# Binder contacts on an arginine-rich face of an ArsR family transcriptional regulator

## The site and the starting interface

The target is an ArsR family transcriptional regulator from Pseudomonadota. Its binding site poses a mixed chemical problem. Greasy side chains (I33, L34, F50, L139, L142) lie among positively charged ones (R20, R29, R118, K138, R141), and the stretch around S143 and I144 offers backbone groups for hydrogen bonding. A binder has to cover the greasy patches while giving the charges and polar groups suitable partners.

Target sequence: MNGAVIYAKTRKGLEELTHRTAAVPQKVRSILILVDGKTRCSELLQKCSFISECKEHLEWLERNGLIEAVGTTNAPGAIASDAPPIPSQAPVTISPKKALIQLAQELLGAHSGAVVQRLQDSGDEHDALVQTLERCHKLIRLSIDEKKAEQFRQRGSALLAQD

The binder is a 92-residue helical miniprotein.

Starting binder sequence: SFKKRRNKIIYKMILKYIEYMQKMLKQKNKDPEEVEEYVNKFEEKVLNLLAIVGDKKIYKKLLSFIEAIDEGDKKKALKALKKMKKEVKKRL

This is the structural model for those sequences.
Amino acid sequence: MNGAVIYAKTRKGLEELTHRTAAVPQKVRSILILVDGKTRCSELLQKCSFISECKEHLEWLERNGLIEAVGTTNAPGAIASDAPPIPSQAPVTISPKKALIQLAQELLGAHSGAVVQRLQDSGDEHDALVQTLERCHKLIRLSIDEKKAEQFRQRGSALLAQD
Amino acid sequence: SFKKRRNKIIYKMILKYIEYMQKMLKQKNKDPEEVEEYVNKFEEKVLNLLAIVGDKKIYKKLLSFIEAIDEGDKKKALKALKKMKKEVKKRL
């Protein structure tokens, strides 16, 4: 790791911060937040000294495409352009994901937007939908109320169990 | 000294962010997108301030708060904020 290098967040890094997924450990997320595109790595390491393993976390962030060196010719562009729109090729039948979206709209009405977006962004696999269901349950519980959160969890789990 | 005065200003700013977050979390039927945006802003602002003063103990309280948020546990999140507020006040 070169101490004179200035790191900046990639598009992937910015999306990770915005959507609060569980994919990035909390201390690693803290380092990602502090990467500002203006600070040399040596100064950043000093600034982050109150966080354990800051150097290792920076290396992890770079390996996973969440930060990049300023002026790197291929890595920033490749990462930004490597977010392909994966068109769904699934049959037109009512999928578990679409059923979950309809449920969220029924229970949450005008407040369903963030939950619907997370469901749309989820993979179609059962495990991905279960993970997304659990995150959405926690978000509803935090922001709206526990009763609607539990209804979403129970009915959503039943929809996913039908397969 | 300048450092001591700067640090008190920083801790007063952190305290203000904590109080706003407490008010937001105590409200019901908030838009989930608005809640998430507010939590992200709180995390970013407080963390940048903590990086100026290098306060490990308050940082650990911030991590506890974020863990509670990620678990969807409002009561635990409010408890973490209360503990964080107490630590900040000791430095004022």

In the starting model, the binder's helix 2 crosses the middle of the site. Its E43 forms salt bridges with target R20 and R29, while L47 and A51 cover the greasy patch around L34 and F50. Helix 3 adds Y59, L63 and D70, and the loop before helix 2 pairs with S143 and I144 backbone to backbone. All structures here, and all changes in binding, are computed by a structure prediction model, not measured.

## The loop before helix 2, and E36

The first design combines three edits: K30R, E36Q and L63I. K30, in the loop, makes a backbone-to-backbone hydrogen bond with target S143. E36, on helix 2, forms a salt bridge with R118, and L63, on helix 3, rests against Q26 and K27. Together the edits are predicted to be neutral, so the starting design stays the best so far. R30 keeps the backbone bond, Q36 has only slight contact with R20, R118 and L139, and I63 keeps Q26 but not K27. D70 gains a hydrogen bond to Q26, which may offset the lost salt bridge.

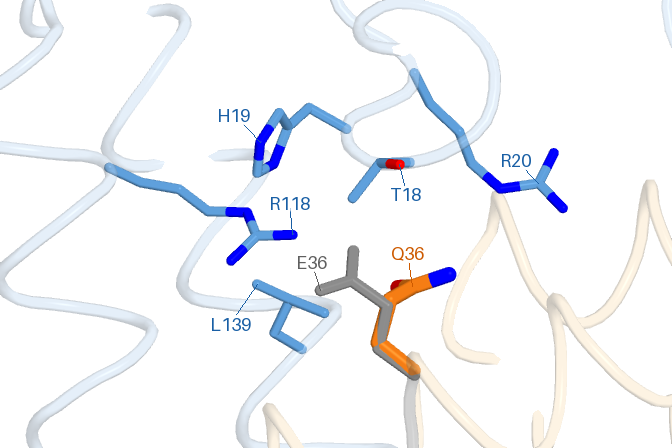
Close-up of E36Q near target residues R20, R118 and L139, with the old side chain in gray, the new one in orange and the target's residues in blue. Throughout, dashed lines are the polar contacts of just the one model drawn; only those that persist from model to model count as bonds in the text.

The second design pairs E36D with E67N, again on the starting design. E36 holds its salt bridge with R118, and E67, on helix 3, only grazes Q26. The pair ranks level with the best design so far and is not carried forward. D36 keeps the salt bridge and also meets L139, while N67 still only grazes Q26. Aspartate has the same charge as glutamate, which probably explains why so little changes.

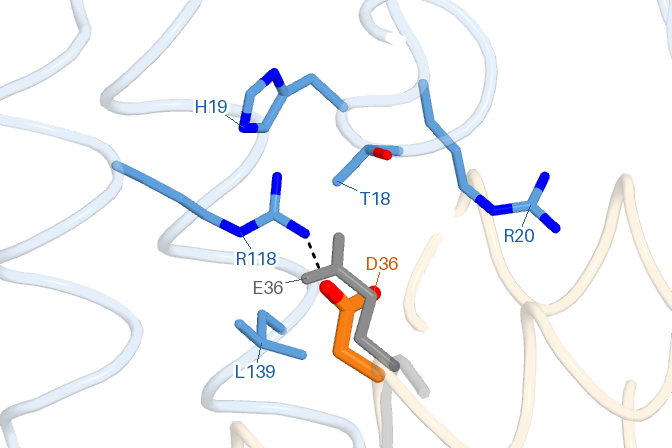
Close-up of E36D near target residues R20, R118 and L139.

K30R returns in the next design, this time with E71D. K30 contributes its backbone bond to S143, and E71, near the end of helix 3, lies close to K138 and R141 without firm contact. This design ranks higher and becomes the best so far, so R30 and D71 are carried forward. R30 keeps the same backbone bond, and the backbone of D71 now hydrogen-bonds to R141. That new bond may help, but the two edits are not separated, so neither can be credited.

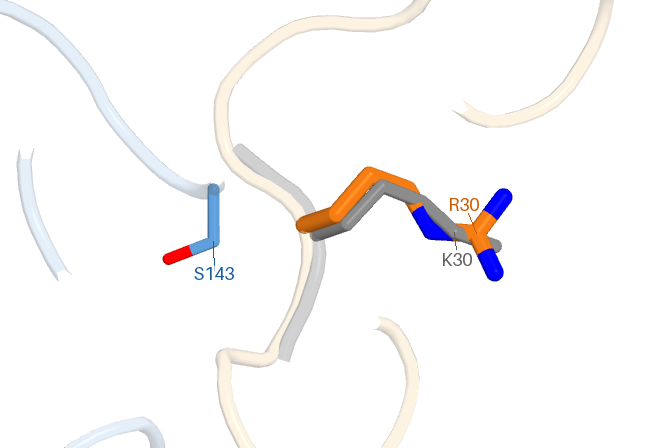
Close-up of K30R near target residue S143.

## Helix 2 across the arginines, and I69

E43P is a single edit in the middle of helix 2. E43 forms salt bridges with R20 and R29, and also lies against R29 and I33. The edit is predicted to be strongly deleterious, and E43 stays. P43 has no lasting contact with the target, and L25 loses its contact with L142, although D70 gains hydrogen bonds to Q26 and, through its backbone, to K138. The likely reason is the loss of a negative charge between two arginines.

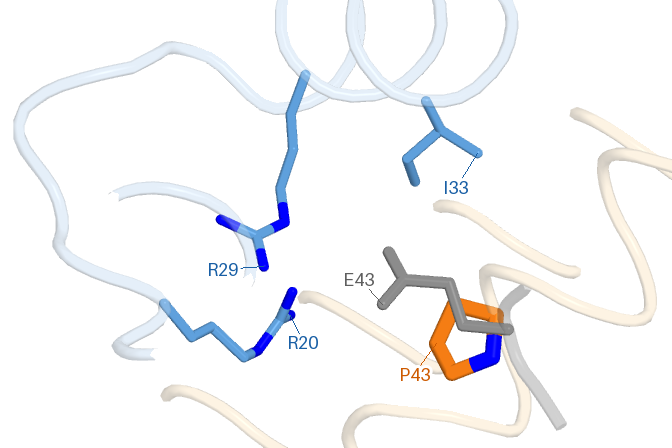
Close-up of E43P near target residues R20, R29 and I33.

I69W tests a larger side chain on helix 3, where I69 sits against L142. The modelled interaction is essentially unchanged, and the edit is not kept. W69 reaches both R20 and L142, and D70 picks up a salt bridge with K138. In exchange, L25 leaves L142 and the loop loses two backbone bonds, N29 to I144 and R30 to S143. The gains and losses plausibly cancel.

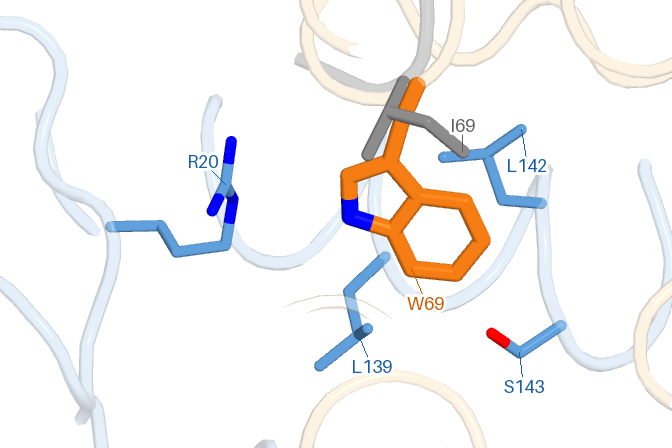
Close-up of I69W near target residues R20, L139, L142 and S143.

The next design joins E43R to D55E. E43 has the salt bridges to R20 and R29 described above, and D55, in the loop between helices 2 and 3, has slight contact with F50. The result is a far poorer predicted binder, and neither edit is kept. R43 hydrogen-bonds to Q26 and S30 and still lies against R29 and I33, but it brings a positive charge close to R29. E55 behaves much as D55 did. Like charges repel, which probably outweighs the new hydrogen bonds.

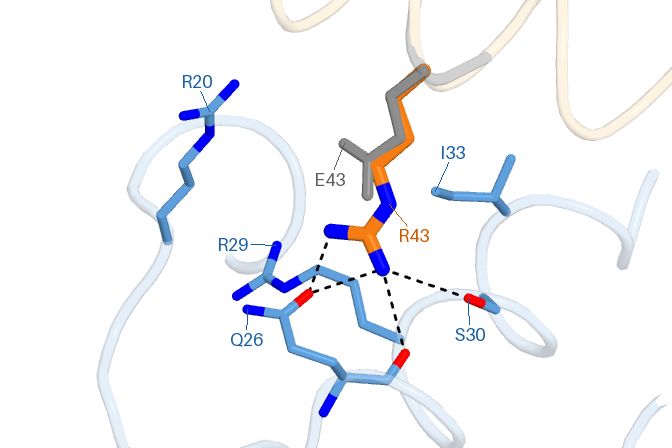
Close-up of E43R near target residues R20, Q26, R29, S30 and I33.

N40E and D70E come together. N40, on helix 2, uses its side chain to hydrogen-bond to R20 and to the backbone of T18, while D70, on helix 3, forms a salt bridge with R20. The pair ranks lower, so N40 and D70 remain. E40 makes only light contact with L17, T18 and R20, and E70 bonds to Q26 instead of R20. Both new side chains are acidic, yet neither forms a salt bridge, so a negative charge alone does not seem to be enough here.

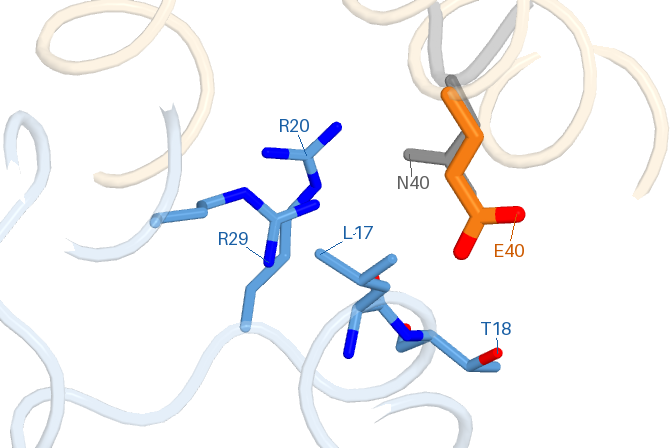
Close-up of N40E near target residues L17, T18, R20 and R29.

## The start of helix 2, and the helix 3 face

Three edits make up the next design: P32Q, L63N and G72Y. P32, at the start of helix 2, touches H111, L139, S143 and I144. L63 lies against Q26 and K27, and G72, in the loop after helix 3, hydrogen-bonds to R141 through its backbone. The combination is expected to hurt, and the best design so far is unchanged. The whole binder shifts on the target. Q32 and Y72 make no lasting contact, N63 hydrogen-bonds to Q26, and N29 loses its backbone bonds to S143 and I144. Swapping nonpolar P32 for a polar side chain may contribute, but the three edits cannot be told apart.

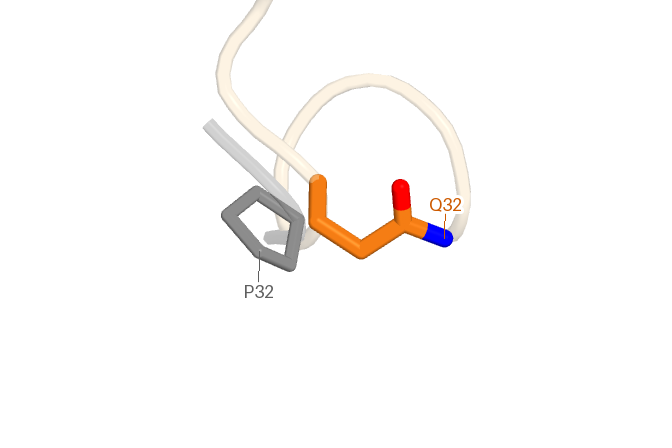
Close-up of P32Q, with the old binder laid onto the new pose and no target residue close enough to be drawn.

K28G, E44A and I66A form another triple. K28, in the loop, lies near S143 and I144 with little contact. E44, on helix 2, rests against I33, and I66, on helix 3, grazes R20 and Q26. This is a better predicted binder and the new best so far, so G28, A44 and A66 are carried forward. All three new side chains touch the target only lightly. E67 and D70 gain contacts with Q26, but L25 and V35 leave L142, and L47 leaves F50. The contacts do not clearly explain the gain, and no single edit can be credited.

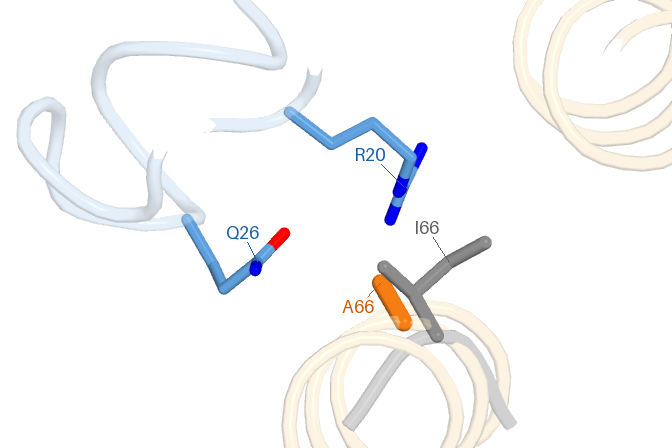
Close-up of I66A near target residues R20 and Q26.

E36L is tried alone. E36 still forms its salt bridge with R118. The edit is predicted to be beneficial, and L36 joins the best design so far. The salt bridge is gone, but L36 now covers L139, and V35 regains contact with L142. Since this is a single edit, the gain belongs to it. A nonpolar side chain probably suits the greasy surface of L139 better than a charged one.

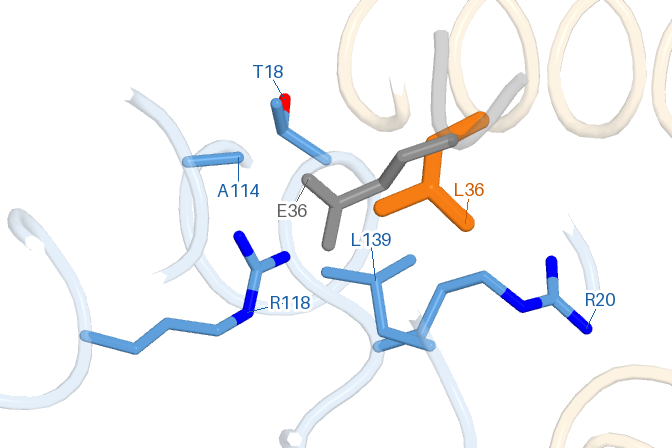
Close-up of E36L near target residues R20, A114, R118 and L139.

## The outer edge: E33, Y59 and the G72 loop

The next design carries E33F, L50I and G72E. E33, on helix 2, makes slight contact with A114 and R118. L50, also on helix 2, covers F50, and G72 now only skims K138, R141 and L142. The modelled interaction gets much weaker, and none of the edits is kept. This is puzzling, because contacts increase: F33 meets G113, A114 and Q117, I50 still covers F50, and E72 forms salt bridges with R118 and R135. V35 does lose L142, but the contacts do not account for so large a drop.

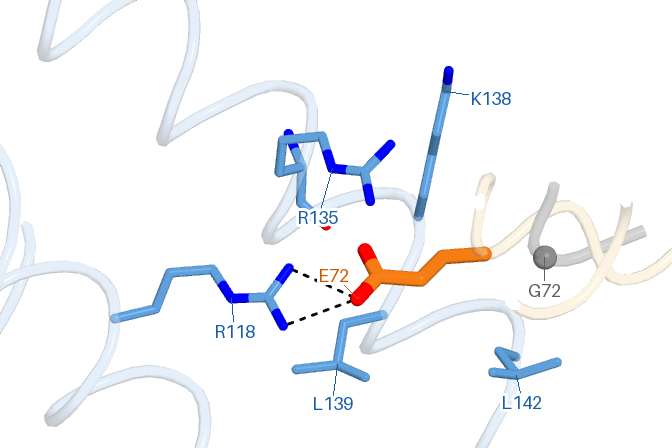
Close-up of G72E near target residues R118, R135, K138, L139 and L142.

E33Q, Y59H and K85E follow. E33 has its slight contacts with A114 and R118. Y59, on helix 3, hydrogen-bonds to S30 and lies against S30, F50 and I51, while K85, on helix 4, is clear of the target. The outcome is neutral, and the best design so far stands. Q33 grazes A114, E85 remains clear of the target, and H59 keeps the hydrogen bond to S30 and its contact with F50 and I51. Histidine is also aromatic and polar, which may be why it can stand in for tyrosine.

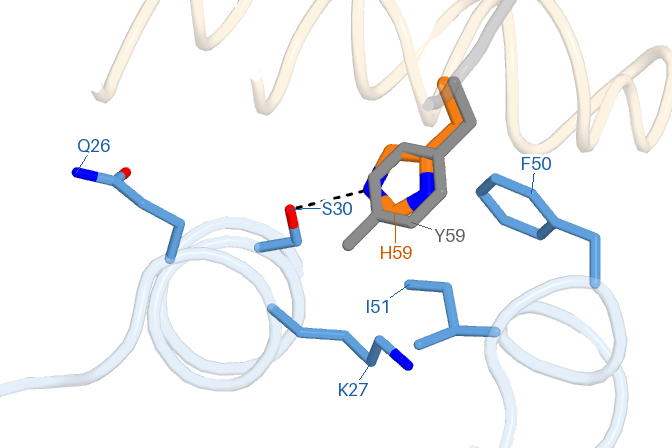
Close-up of Y59H near target residues S30, F50 and I51.

G28Q, G54Y and G72Y replace three loop glycines at once. G28 lies near S143 and I144, G54 near F50, and G72 near K138, R141 and L142, all with slight contact. The design ranks lower, and the glycines stay. Y54 now lies against K47 and F50, and Y72 hydrogen-bonds to R118 and R135, but E43 loses its contact with I33 and the side of R29, and I69 leaves L142. The added bulk may cost more in older contacts than it brings in new ones.

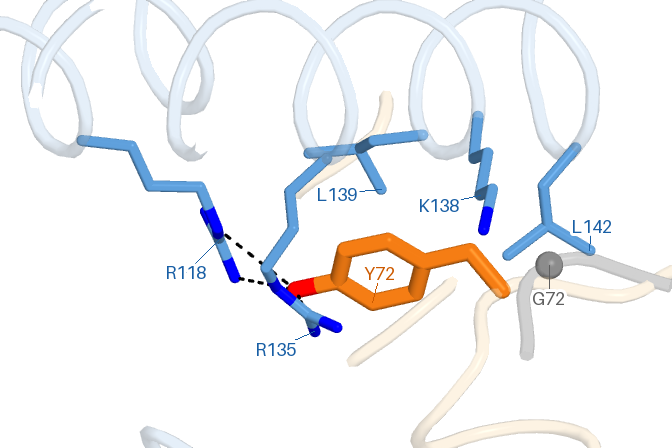
Close-up of G72Y near target residues R118, R135, K138, L139 and L142.

K74R changes one residue at the start of helix 4, where K74 has a glancing contact with L142. It makes no real difference to the prediction and is not carried forward. R74 comes near R141, L142, I144 and D145, without firm contact. The positive charge is unchanged, which fits the flat result.

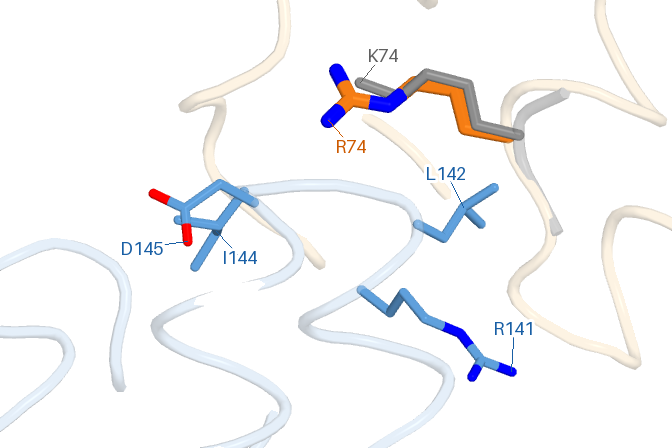
Close-up of K74R near target residues R141, L142, I144 and D145.

## N40 and E43 at the center

N40D, E43W and G72Q are combined. In the current best, the N40 side chain hydrogen-bonds to R20, R29 and the backbone of L17 and T18. E43 holds its salt bridges with R20 and R29, and G72 skims K138, R141 and L142. This design ranks far lower and is dropped. The model does not settle on a reliable placement for it, so there are no new contacts to interpret. Losing the charge of E43 is a plausible cause, though the other two edits may share in it.

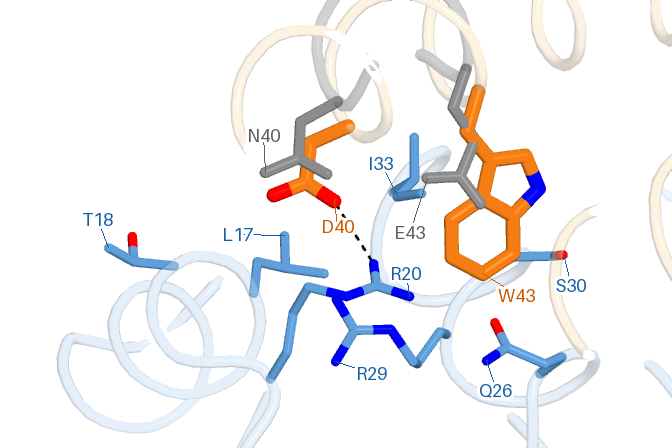
Close-up of E43W and N40D near target residues L17, T18, R20, R29 and I33.

R30T and E43D are paired. R30 makes the backbone bond to S143, and E43 both bridges R20 and R29 and lies against R29 and I33. The pair is expected to hurt, and R30 and E43 remain. T30 keeps its backbone bond, and D43 keeps both salt bridges but no longer covers R29 or I33. Aspartate is shorter than glutamate, which probably explains that lost coverage, although R30T may also play a part.

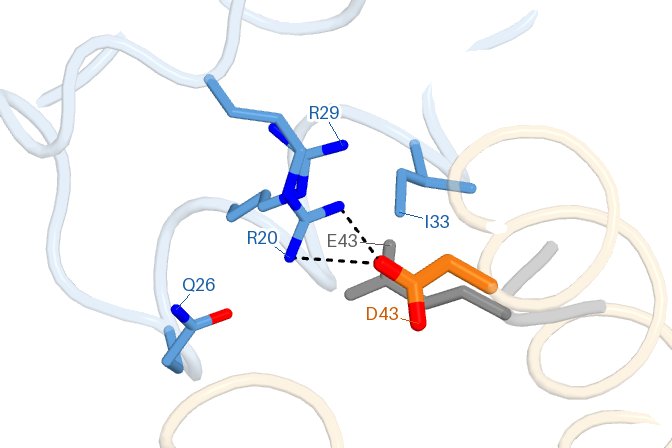
Close-up of E43D near target residues R20, Q26, R29 and I33.

N29I, N40Y and E67I come as a set. N29, in the loop, pairs backbone to backbone with S143 and I144. N40 has its hydrogen bonds to L17, T18, R20 and R29, and E67 lies against Q26. The set ranks about the same and is not adopted. I29 keeps only the bond to I144, R30 loses its bond to S143, and P32 leaves H111 and I144. Y40 gives up the hydrogen bonds but covers L17 and T18, which may compensate for part of the loss.

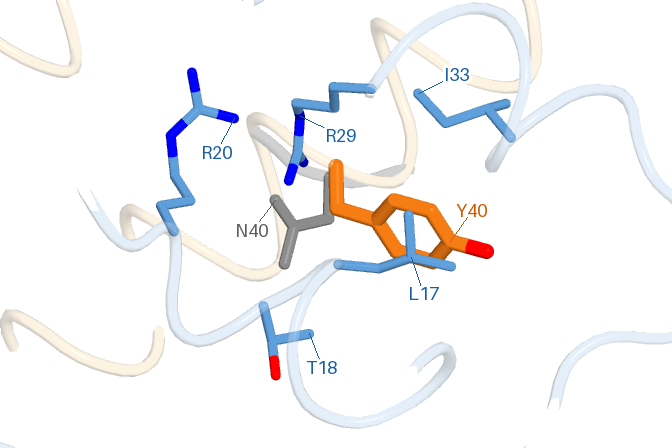
Close-up of N40Y near target residues L17, T18, R20, R29 and I33.

## The overall best design

The overall best is the design completed by E36L. It differs from the start by K28G, K30R, E36L, E44A, I66A and E71D, and it ranks far higher than the starting design.

Final binder sequence: SFKKRRNKIIYKMILKYIEYMQKMLKQGNRDPEEVLEYVNKFEAKVLNLLAIVGDKKIYKKLLSFAEAIDDGDKKKALKALKKMKKEVKKRL

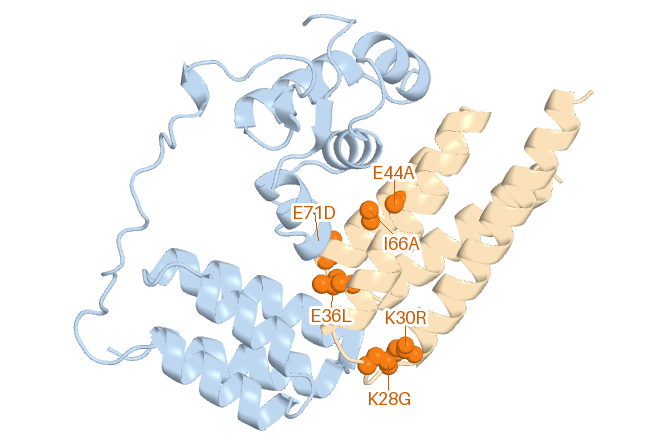
The whole final complex, with the target in pale blue, the binder in pale orange and the side chains that differ from the start as orange spheres.

## What this target wants from a binder

The predictions most clearly favor a glutamate at binder position 43, facing target R20 and R29. Proline alone is strongly deleterious there, and arginine and tryptophan appear only in designs that fall just as far. Aspartate keeps the salt bridges but appears in a design that ranks lower, so length seems to matter as well as charge.

Position 36 favors a nonpolar side chain. Leucine over L139 outranks glutamate and its salt bridge to R118, while glutamine and aspartate, each tried alongside other edits, bring no gain.

Around these two, the final model relies on L47, L50 and A51 to cover F50, with L47 also reaching I33 and L34. Y59 adds an aromatic, polar contact at S30, F50 and I51, and histidine seems tolerated there. D70 pairs with R20 and Q26. Position 69 accepts isoleucine or tryptophan, and position 74 lysine or arginine. At position 40, asparagine bonds well, and tyrosine appears in a neutral design. Acidic replacements there occur only in designs that rank lower, always with other edits.

In the loop before helix 2, backbone pairing with S143 and I144 recurs in the better designs, and P32 is best left in place, though its replacement was never tested alone. Caution also applies to G72: glutamate, tyrosine and glutamine all appear in lower-ranked designs, but never by themselves.

The things to avoid are a positive charge near R29, loss of the negative charge at position 43, and the assumption that more contacts mean a better binder. The design with E33F, L50I and G72E gains several contacts and still ranks far lower.